Designing a minibinder against small ribosomal subunit protein uS8

This site on small ribosomal subunit protein uS8 poses a problem of mixed chemistry. Exposed aliphatic and aromatic side chains lie among lysines and arginines, so a binder has to cover a greasy surface while accommodating the positive charges around it.

Target sequence: MPVTDPIADMFTRIRNATRVHAPAVEMPASKQKVAIAELLRNEGFITSFETKDLGTPDQKMRIVLRYGSKGEQVIQGIKRASRPGLRVYRSAKKVPRIYGGLGIAIVSTSRGLMTDRQARTSQTGGEVMGYVW

Starting binder, 80 residues: NEIEEVEKEMDEFQSTMEKILEILYILKKKYPGSLIVKALIKLAMQIMFETEDVFEVRLHKLREEWERRGLGPPPKSKLQ

Predicted starting complex, target first:
Amino acid sequence: MPVTDPIADMFTRIRNATRVHAPAVEMPASKQKVAIAELLRNEGFITSFETKDLGTPDQKMRIVLRYGSKGEQVIQGIKRASRPGLRVYRSAKKVPRIYGGLGIAIVSTSRGLMTDRQARTSQTGGEVMGYVW
Amino acid sequence: NEIEEVEKEMDEFQSTMEKILEILYILKKKYPGSLIVKALIKLAMQIMFETEDVFEVRLHKLREEWERRGLGPPPKSKLQ
């Protein structure tokens, strides 16, 4: 059965993996998932990610999860917002204001995927994909 | 109408939450190793995002009820 919401599936895999302190999590790759992983890496939520067989039906990605020096989880939560059947759009002014270091909202805009801060700075609204904190 | 009332409640919640997050951000800077401050931030973020989803579900139900009553398309949410 095909995955109805691949981004929700990605978030669930990350959430489950961090909950059990797995060193990494794997999933089928996509352009949107890679963009999300790049955002998470740049914001310090994951250590790294790599892809395999991009451009093929078997394309995969592996996300290396980040933990503190005493094993504490870096990702405290990850939640899907906009989803099939309940899309969530926000103007730049209505994207939640999350102060740096508290968490991020992932916003899909005409200029690409960006954080709530980047969307506000660029004065660009979009679809709120989810939250990470 | 009910849709606009819920949207107003959501805006008021978001405005208050932003003020709380600002205070927590200041506390994080002042007490960077504090386990209590870290726990408060984690809880606040969880409450914020769970409550926002509750508002979105409420809006969805109201929009479905509006359409079920045959009143035409529901009023649009505030612009994004």

The structures and binding effects described here are a model's predictions, presumably sensible estimates, and none has been measured.

The starting binder meets the target mainly through two helices. Helix 1 runs along the target from Lys94 to Leu102. Helix 2 crosses target Leu102, Ile98, Trp133 and Tyr131 and continues toward Arg83 and Leu86, while the binder's C-terminal loop lies near target Tyr89 and Arg90. Each candidate is made from and compared with the current lead, which at first is the starting binder.

1. E50Y makes the modelled interaction weaker. Binder Glu50, on helix 2, forms a salt bridge with target Lys79, whereas the tyrosine only grazes that lysine. Binder Gln80 also loses its contact with target Tyr89. The likely cost is giving up a charge pair for a ring that finds little to rest against.

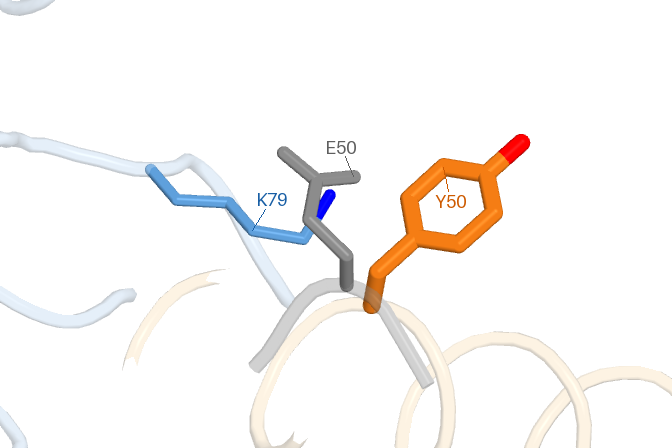
E50Y beside target Lys79, with the old side chain gray, the new one orange and the target residue blue. These views use one predicted model apiece and draw its polar contacts as dashes; the text follows the consensus of the predictions, so the two can differ.

2. With V57I, the modelled interaction is essentially unchanged, and the mutation is not kept. Binder Val57 on helix 2 rests against target Leu86. The larger isoleucine only brushes target Leu86 and Arg83, and binder Gln80 comes away from target Tyr89. The extra carbon apparently adds no useful packing.

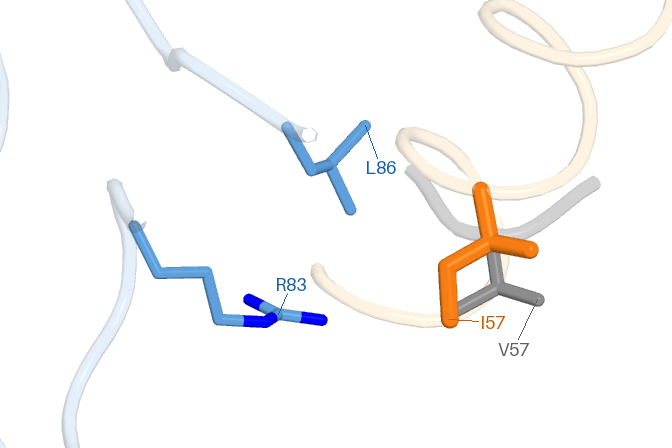
V57I with target Arg83 and Leu86.

3. I41Y gives a much weaker modelled interaction. Binder Ile41 on helix 2 makes a hydrophobic contact with target Leu102. With tyrosine there, the binder can no longer be placed reliably on the target, so its new contacts are unknown. A long ring with a polar tip may fit poorly where a compact aliphatic group sits.

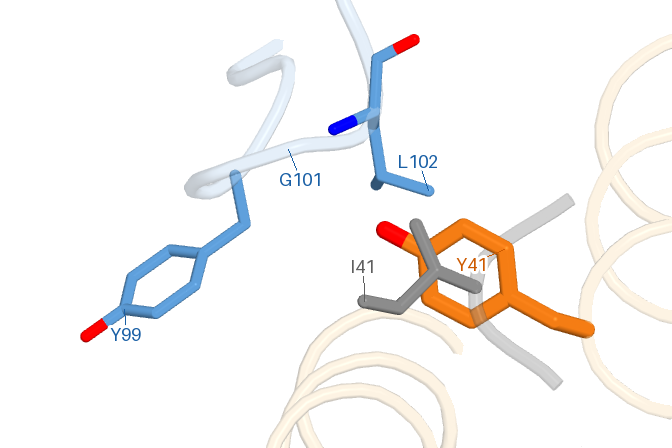
I41Y near target Tyr99, Gly101 and Leu102.

4. The modelled interaction also gets much weaker with I41E. This candidate replaces the binder isoleucine that meets target Leu102 with a carboxylate, and no dependable bound arrangement emerges. Although the site is rich in basic residues, a leucine offers an acid nothing in exchange for shedding its water, which plausibly explains the loss.

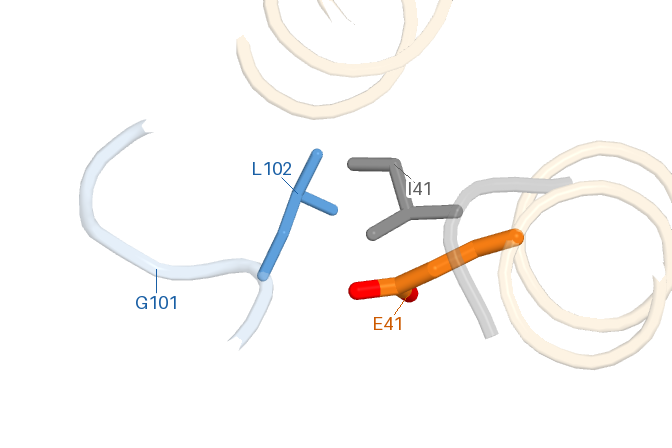
I41E beside target Gly101 and Leu102.

5. D53W weakens the modelled interaction. Binder Asp53 on helix 2 pairs with target Arg83 in a salt bridge. Tryptophan can in principle stack against an arginine, but this candidate's placement is too uncertain to support such a contact. The lost charge, the added bulk or both could be responsible.

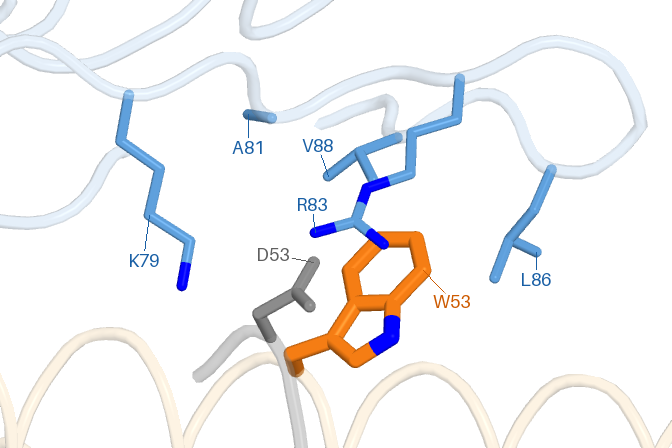
D53W among target Lys79, Ala81, Arg83, Leu86 and Val88.

6. E18I leaves the modelled interaction far weaker. On helix 1, binder Glu18 lies against target Arg97, while the isoleucine candidate has no well-defined position on the target. A flexible acidic side chain is a natural neighbour for arginine, and a stiff, branched, nonpolar one probably cannot stand in for it.

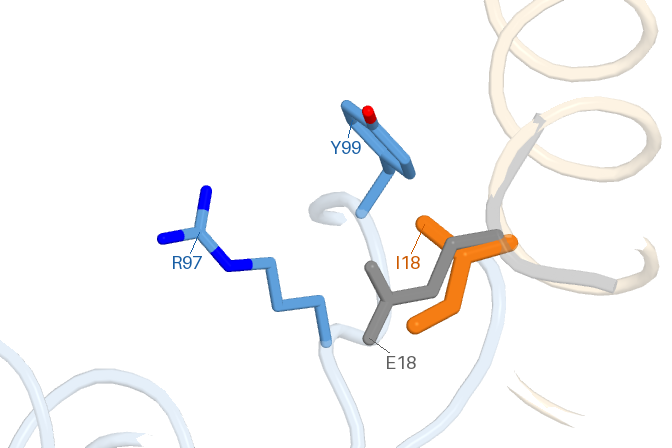
E18I laid onto the earlier design's pose, with target Arg97 and Tyr99.

7. With I41R, the modelled interaction weakens sharply. Arginine replaces the binder's hydrophobic partner for target Leu102, and the predicted complex is again unreliable. An aromatic, an acidic and a basic replacement all cost a great deal here, which suggests that the shape and nonpolar character of isoleucine are what matter.

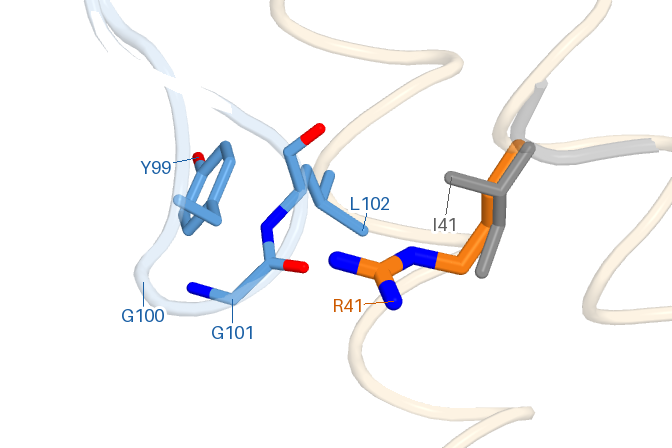
I41R superimposed on the earlier design's pose, with target Tyr99, Gly100, Gly101 and Leu102.

8. M45T makes the modelled interaction much weaker. Binder Met45, one turn along helix 2 from Ile41, reaches a hydrophobic cluster formed by target Ile98, Leu102 and Trp133. The threonine candidate yields no trustworthy pose. Being short, polar and branched near the backbone, threonine is presumably unable to span that cluster, and it is also less favorable in a helix.

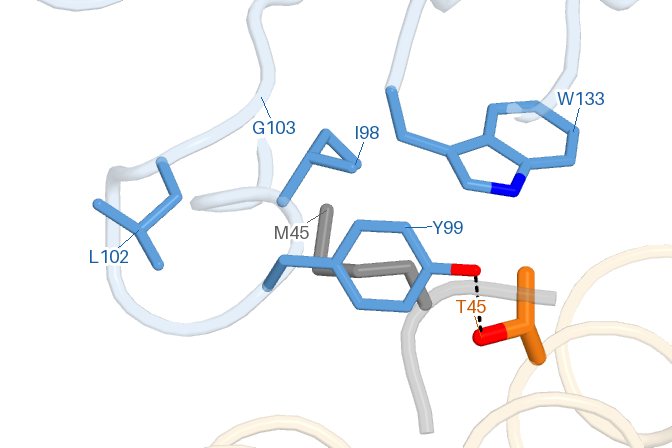
M45T facing target Ile98, Tyr99, Leu102 and Trp133.

9. E52K leaves the modelled interaction about where it was, and the current lead stays. Binder Glu52 on helix 2 hydrogen bonds to target Tyr131, whereas the lysine sits near the like charge of target Arg90. Elsewhere, binder Gln14 gains packing against target Pro96, binder Glu18 bonds to the backbone of target Arg97, and binder Gln80 leaves target Tyr89. These gains and losses may roughly cancel.

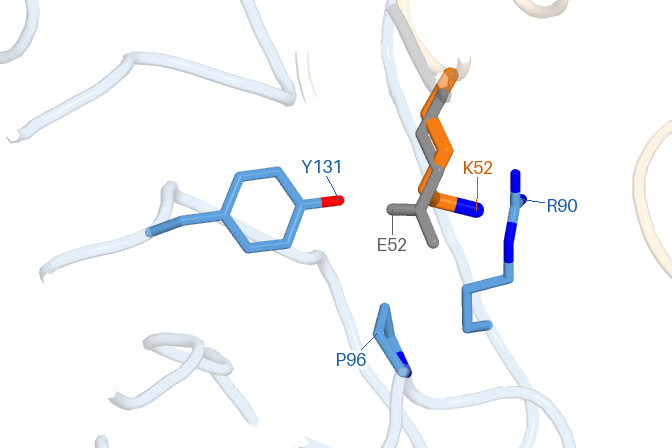
E52K with target Arg90, Pro96 and Tyr131.

10. The modelled interaction holds steady with E56I, which is not carried forward. Binder Glu56 on helix 2 touches target Leu86 and Val88 and forms a salt bridge with target Arg90. Isoleucine retains the packing without the charge. Binder Glu52 now pairs with that arginine, possibly making up the difference, while the contact between binder Gln80 and target Tyr89 is lost.

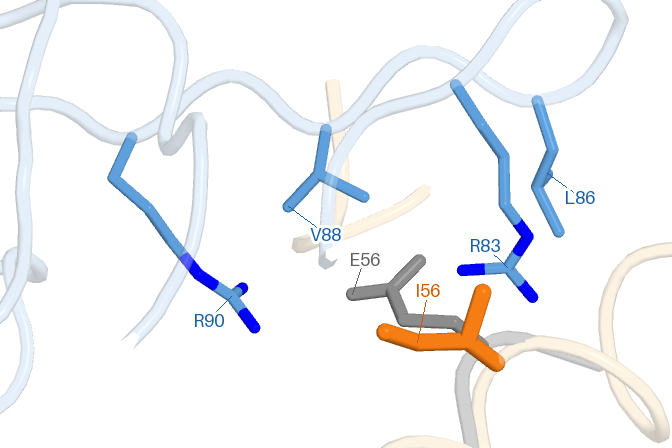
E56I near target Arg83, Leu86, Val88 and Arg90.

11. M45F/D53Q produces a weaker modelled interaction. A rigid ring replaces the binder methionine that fits against target Ile98, Leu102 and Trp133, and a neutral amide replaces the aspartate paired with target Arg83. The resulting complex is too uncertain for new contacts to be read. Either helix 2 mutation could be costly, and this candidate cannot separate them.

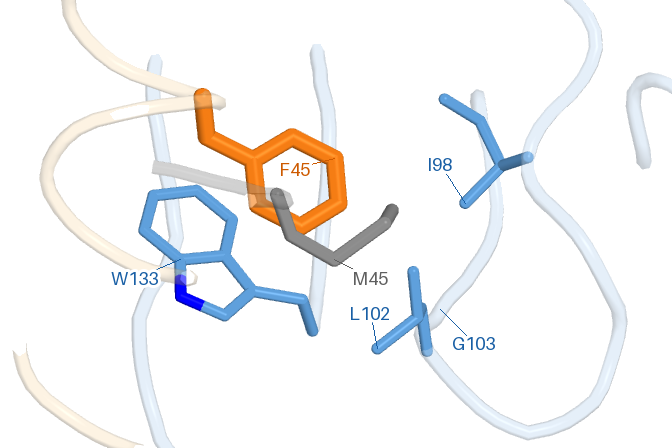
M45F with target Ile98, Leu102, Gly103 and Trp133.

12. With E56L, the modelled interaction gets weaker. Binder Glu56 contacts target Leu86, Val88 and Arg90, but the leucine candidate settles into no convincing arrangement. Losing the salt bridge is an insufficient explanation, because isoleucine loses it too and is tolerated. Side-chain shape may matter, though the contacts do not explain the difference.

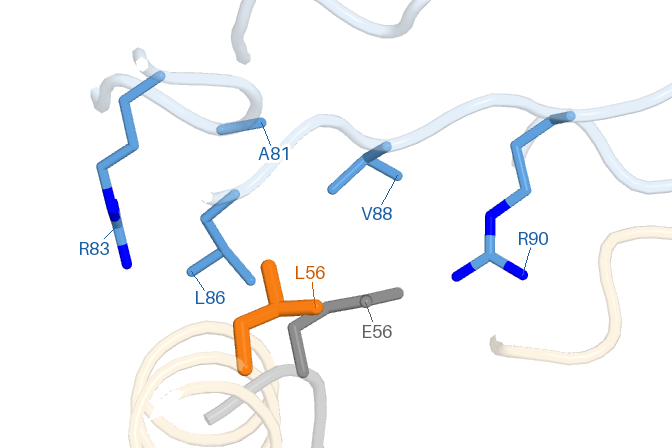
E56L among target Ala81, Arg83, Leu86, Val88 and Arg90.

13. M10R makes the modelled interaction stronger, and this candidate becomes the current lead. Binder Met10 on helix 1 hardly reaches target Arg90, while the new arginine lies against it despite their like charges. Binder Gln14 gains hydrogen bonds to target Arg90 and the backbone of target Lys94, along with packing against target Pro96. Binder Glu52 loses its bond to target Tyr131. The benefit may come from a better seated helix 1 outweighing the repulsion.

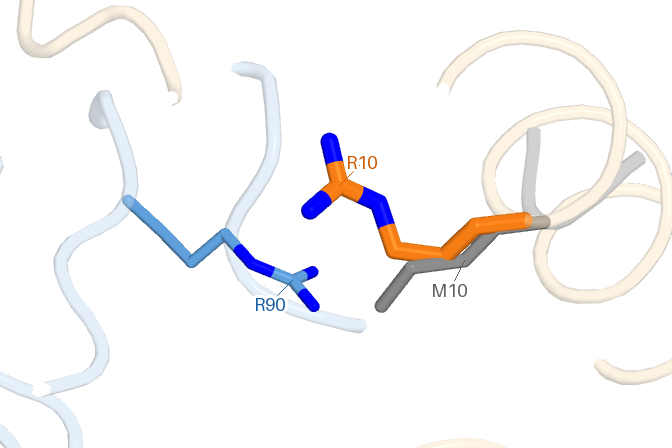
M10R beside target Arg90.

14. With F49V/K78D, the modelled interaction gets much stronger, and both mutations join M10R in the current lead. On helix 2, binder Phe49 contacts target Ile98, Tyr131 and Trp133. Valine keeps the aromatic partners and touches target Lys79, while binder Met48 takes up contact with target Ile98. In the binder's loop, Lys78 has no persistent partner, and the aspartate lightly approaches target Tyr89, Arg90 and Ser91. Repacking around a smaller side chain and a better charge match near the arginine are both plausible contributors, but neither mutation is tested alone.

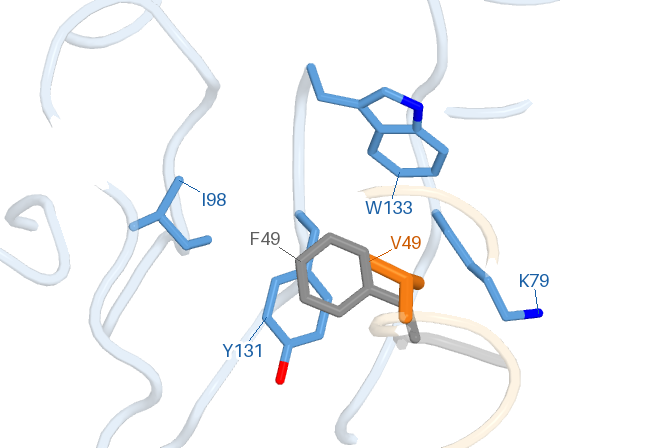
F49V facing target Lys79, Ile98, Tyr131 and Trp133.

15. K42N makes no appreciable difference to the modelled interaction and is not retained. Binder Lys42 on helix 2 leans on target Gln76, whereas asparagine hydrogen bonds to target Trp133. This looks like an even trade, perhaps because a new interface hydrogen bond largely replaces bonds that both groups could make with water.

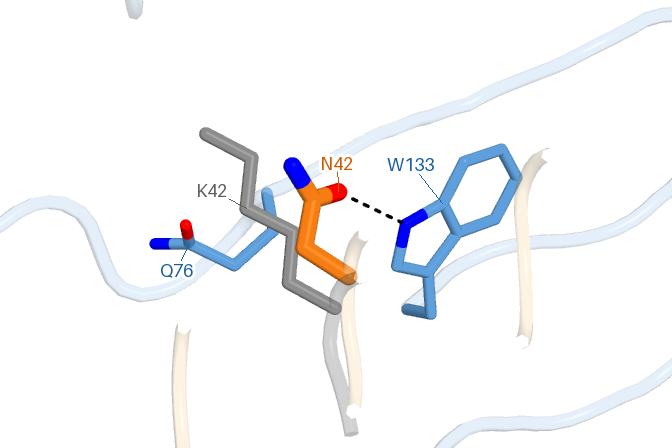
K42N with target Gln76 and Trp133.

16. E52L strengthens the modelled interaction and is added to the current lead. Before this mutation, binder Glu52 forms a salt bridge with target Arg90. Leucine instead sits against target Pro96, which binder Met48 stops touching, and binder Arg10 is no longer close to the positive charge of target Lys94. Leucine suits the nonpolar proline ring, and reduced repulsion may help too. The old salt bridge may be dispensable because binder Asp78 pairs with target Arg90 in this candidate.

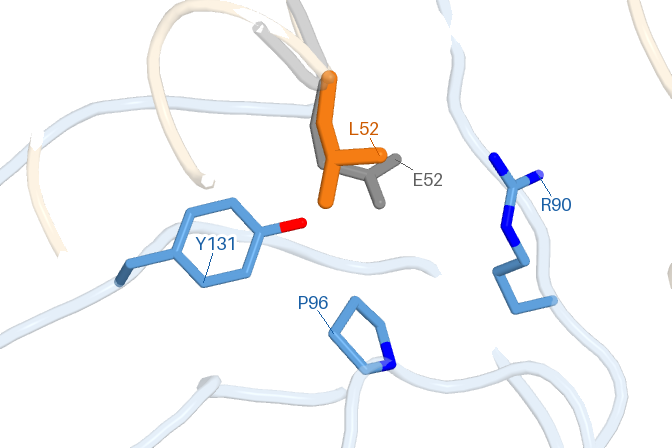
E52L near target Arg90, Pro96 and Tyr131.

17. The modelled interaction gets weaker with V49L/D78Y. Binder Leu49 touches the same target residues as the valine: Lys79, Tyr131 and Trp133. Binder position 78 exchanges its salt bridge with target Arg90 for packing against target Tyr89. Along helix 2, binder Met48 shifts from target Ile98 to Pro96, and binder Lys42 and Glu50 lose their packing with target Gln76 and Lys79, respectively. The missing charge pair or the disturbed helix packing could each account for the decline.

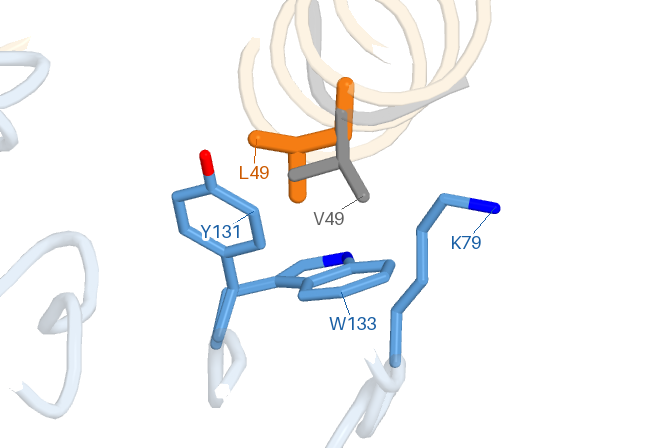
V49L with target Lys79, Tyr131 and Trp133.

18. D53Y/L79W results in a weaker modelled interaction, so the current lead stands. At binder position 53, tyrosine hydrogen bonds to target Arg83 and rests against it, but cannot reproduce the aspartate's salt bridge. In the loop, binder Trp79 contacts target Tyr89 just as Leu79 does, with no new partner for its larger ring. The lost charge is a reasonable suspect, although the two effects are not separated.

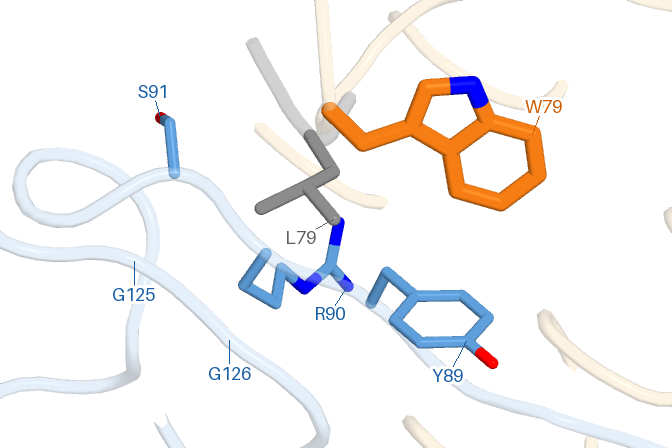
L79W near target Tyr89, Arg90 and Ser91.

The best design overall is candidate 16, which carries M10R/F49V/E52L/K78D. Its modelled interaction is much stronger than that of the starting binder, and its interface is predicted with confidence.

Final sequence: NEIEEVEKERDEFQSTMEKILEILYILKKKYPGSLIVKALIKLAMQIMVETLDVFEVRLHKLREEWERRGLGPPPKSDLQ

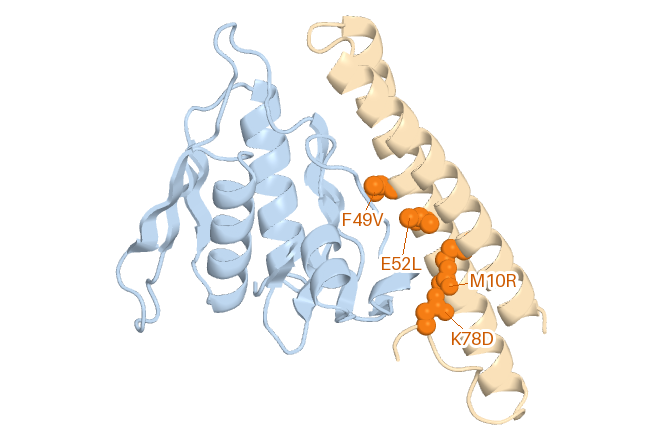
The whole final complex, with the target pale blue, the binder pale orange and the side chains that differ from the start as orange spheres.

For this target, the predictions favor an aliphatic face on helix 2. Binder Ile41 covers target Leu102, the flexible binder Met45 reaches target Ile98 and Trp133, and binder Leu52 meets target Pro96. A compact valine at binder position 49 suits target Tyr131 and Trp133, although it is only assessed together with Asp78.

Around that face, they favor acids placed next to particular basic residues: binder Glu18 by target Arg97, Glu50 by target Lys79, Asp53 by target Arg83 and Asp78 by target Arg90. Binder Asp11 also pairs with target Lys94, and binder Leu21 and Tyr25 cover target Tyr99 and Leu102, but these positions are never varied. Charge matching alone is an incomplete guide, since arginine is preferred to methionine at binder position 10 even beside target Arg90.

The predictions argue most strongly against tyrosine or a charge at binder position 41, threonine at 45 and isoleucine at 18. They also disfavor trading the paired acids for aromatic rings. Binder positions 42, 56 and 57 allow some substitution with no predicted gain, though position 56 accepts isoleucine and not leucine, so even similar side chains need to be judged individually.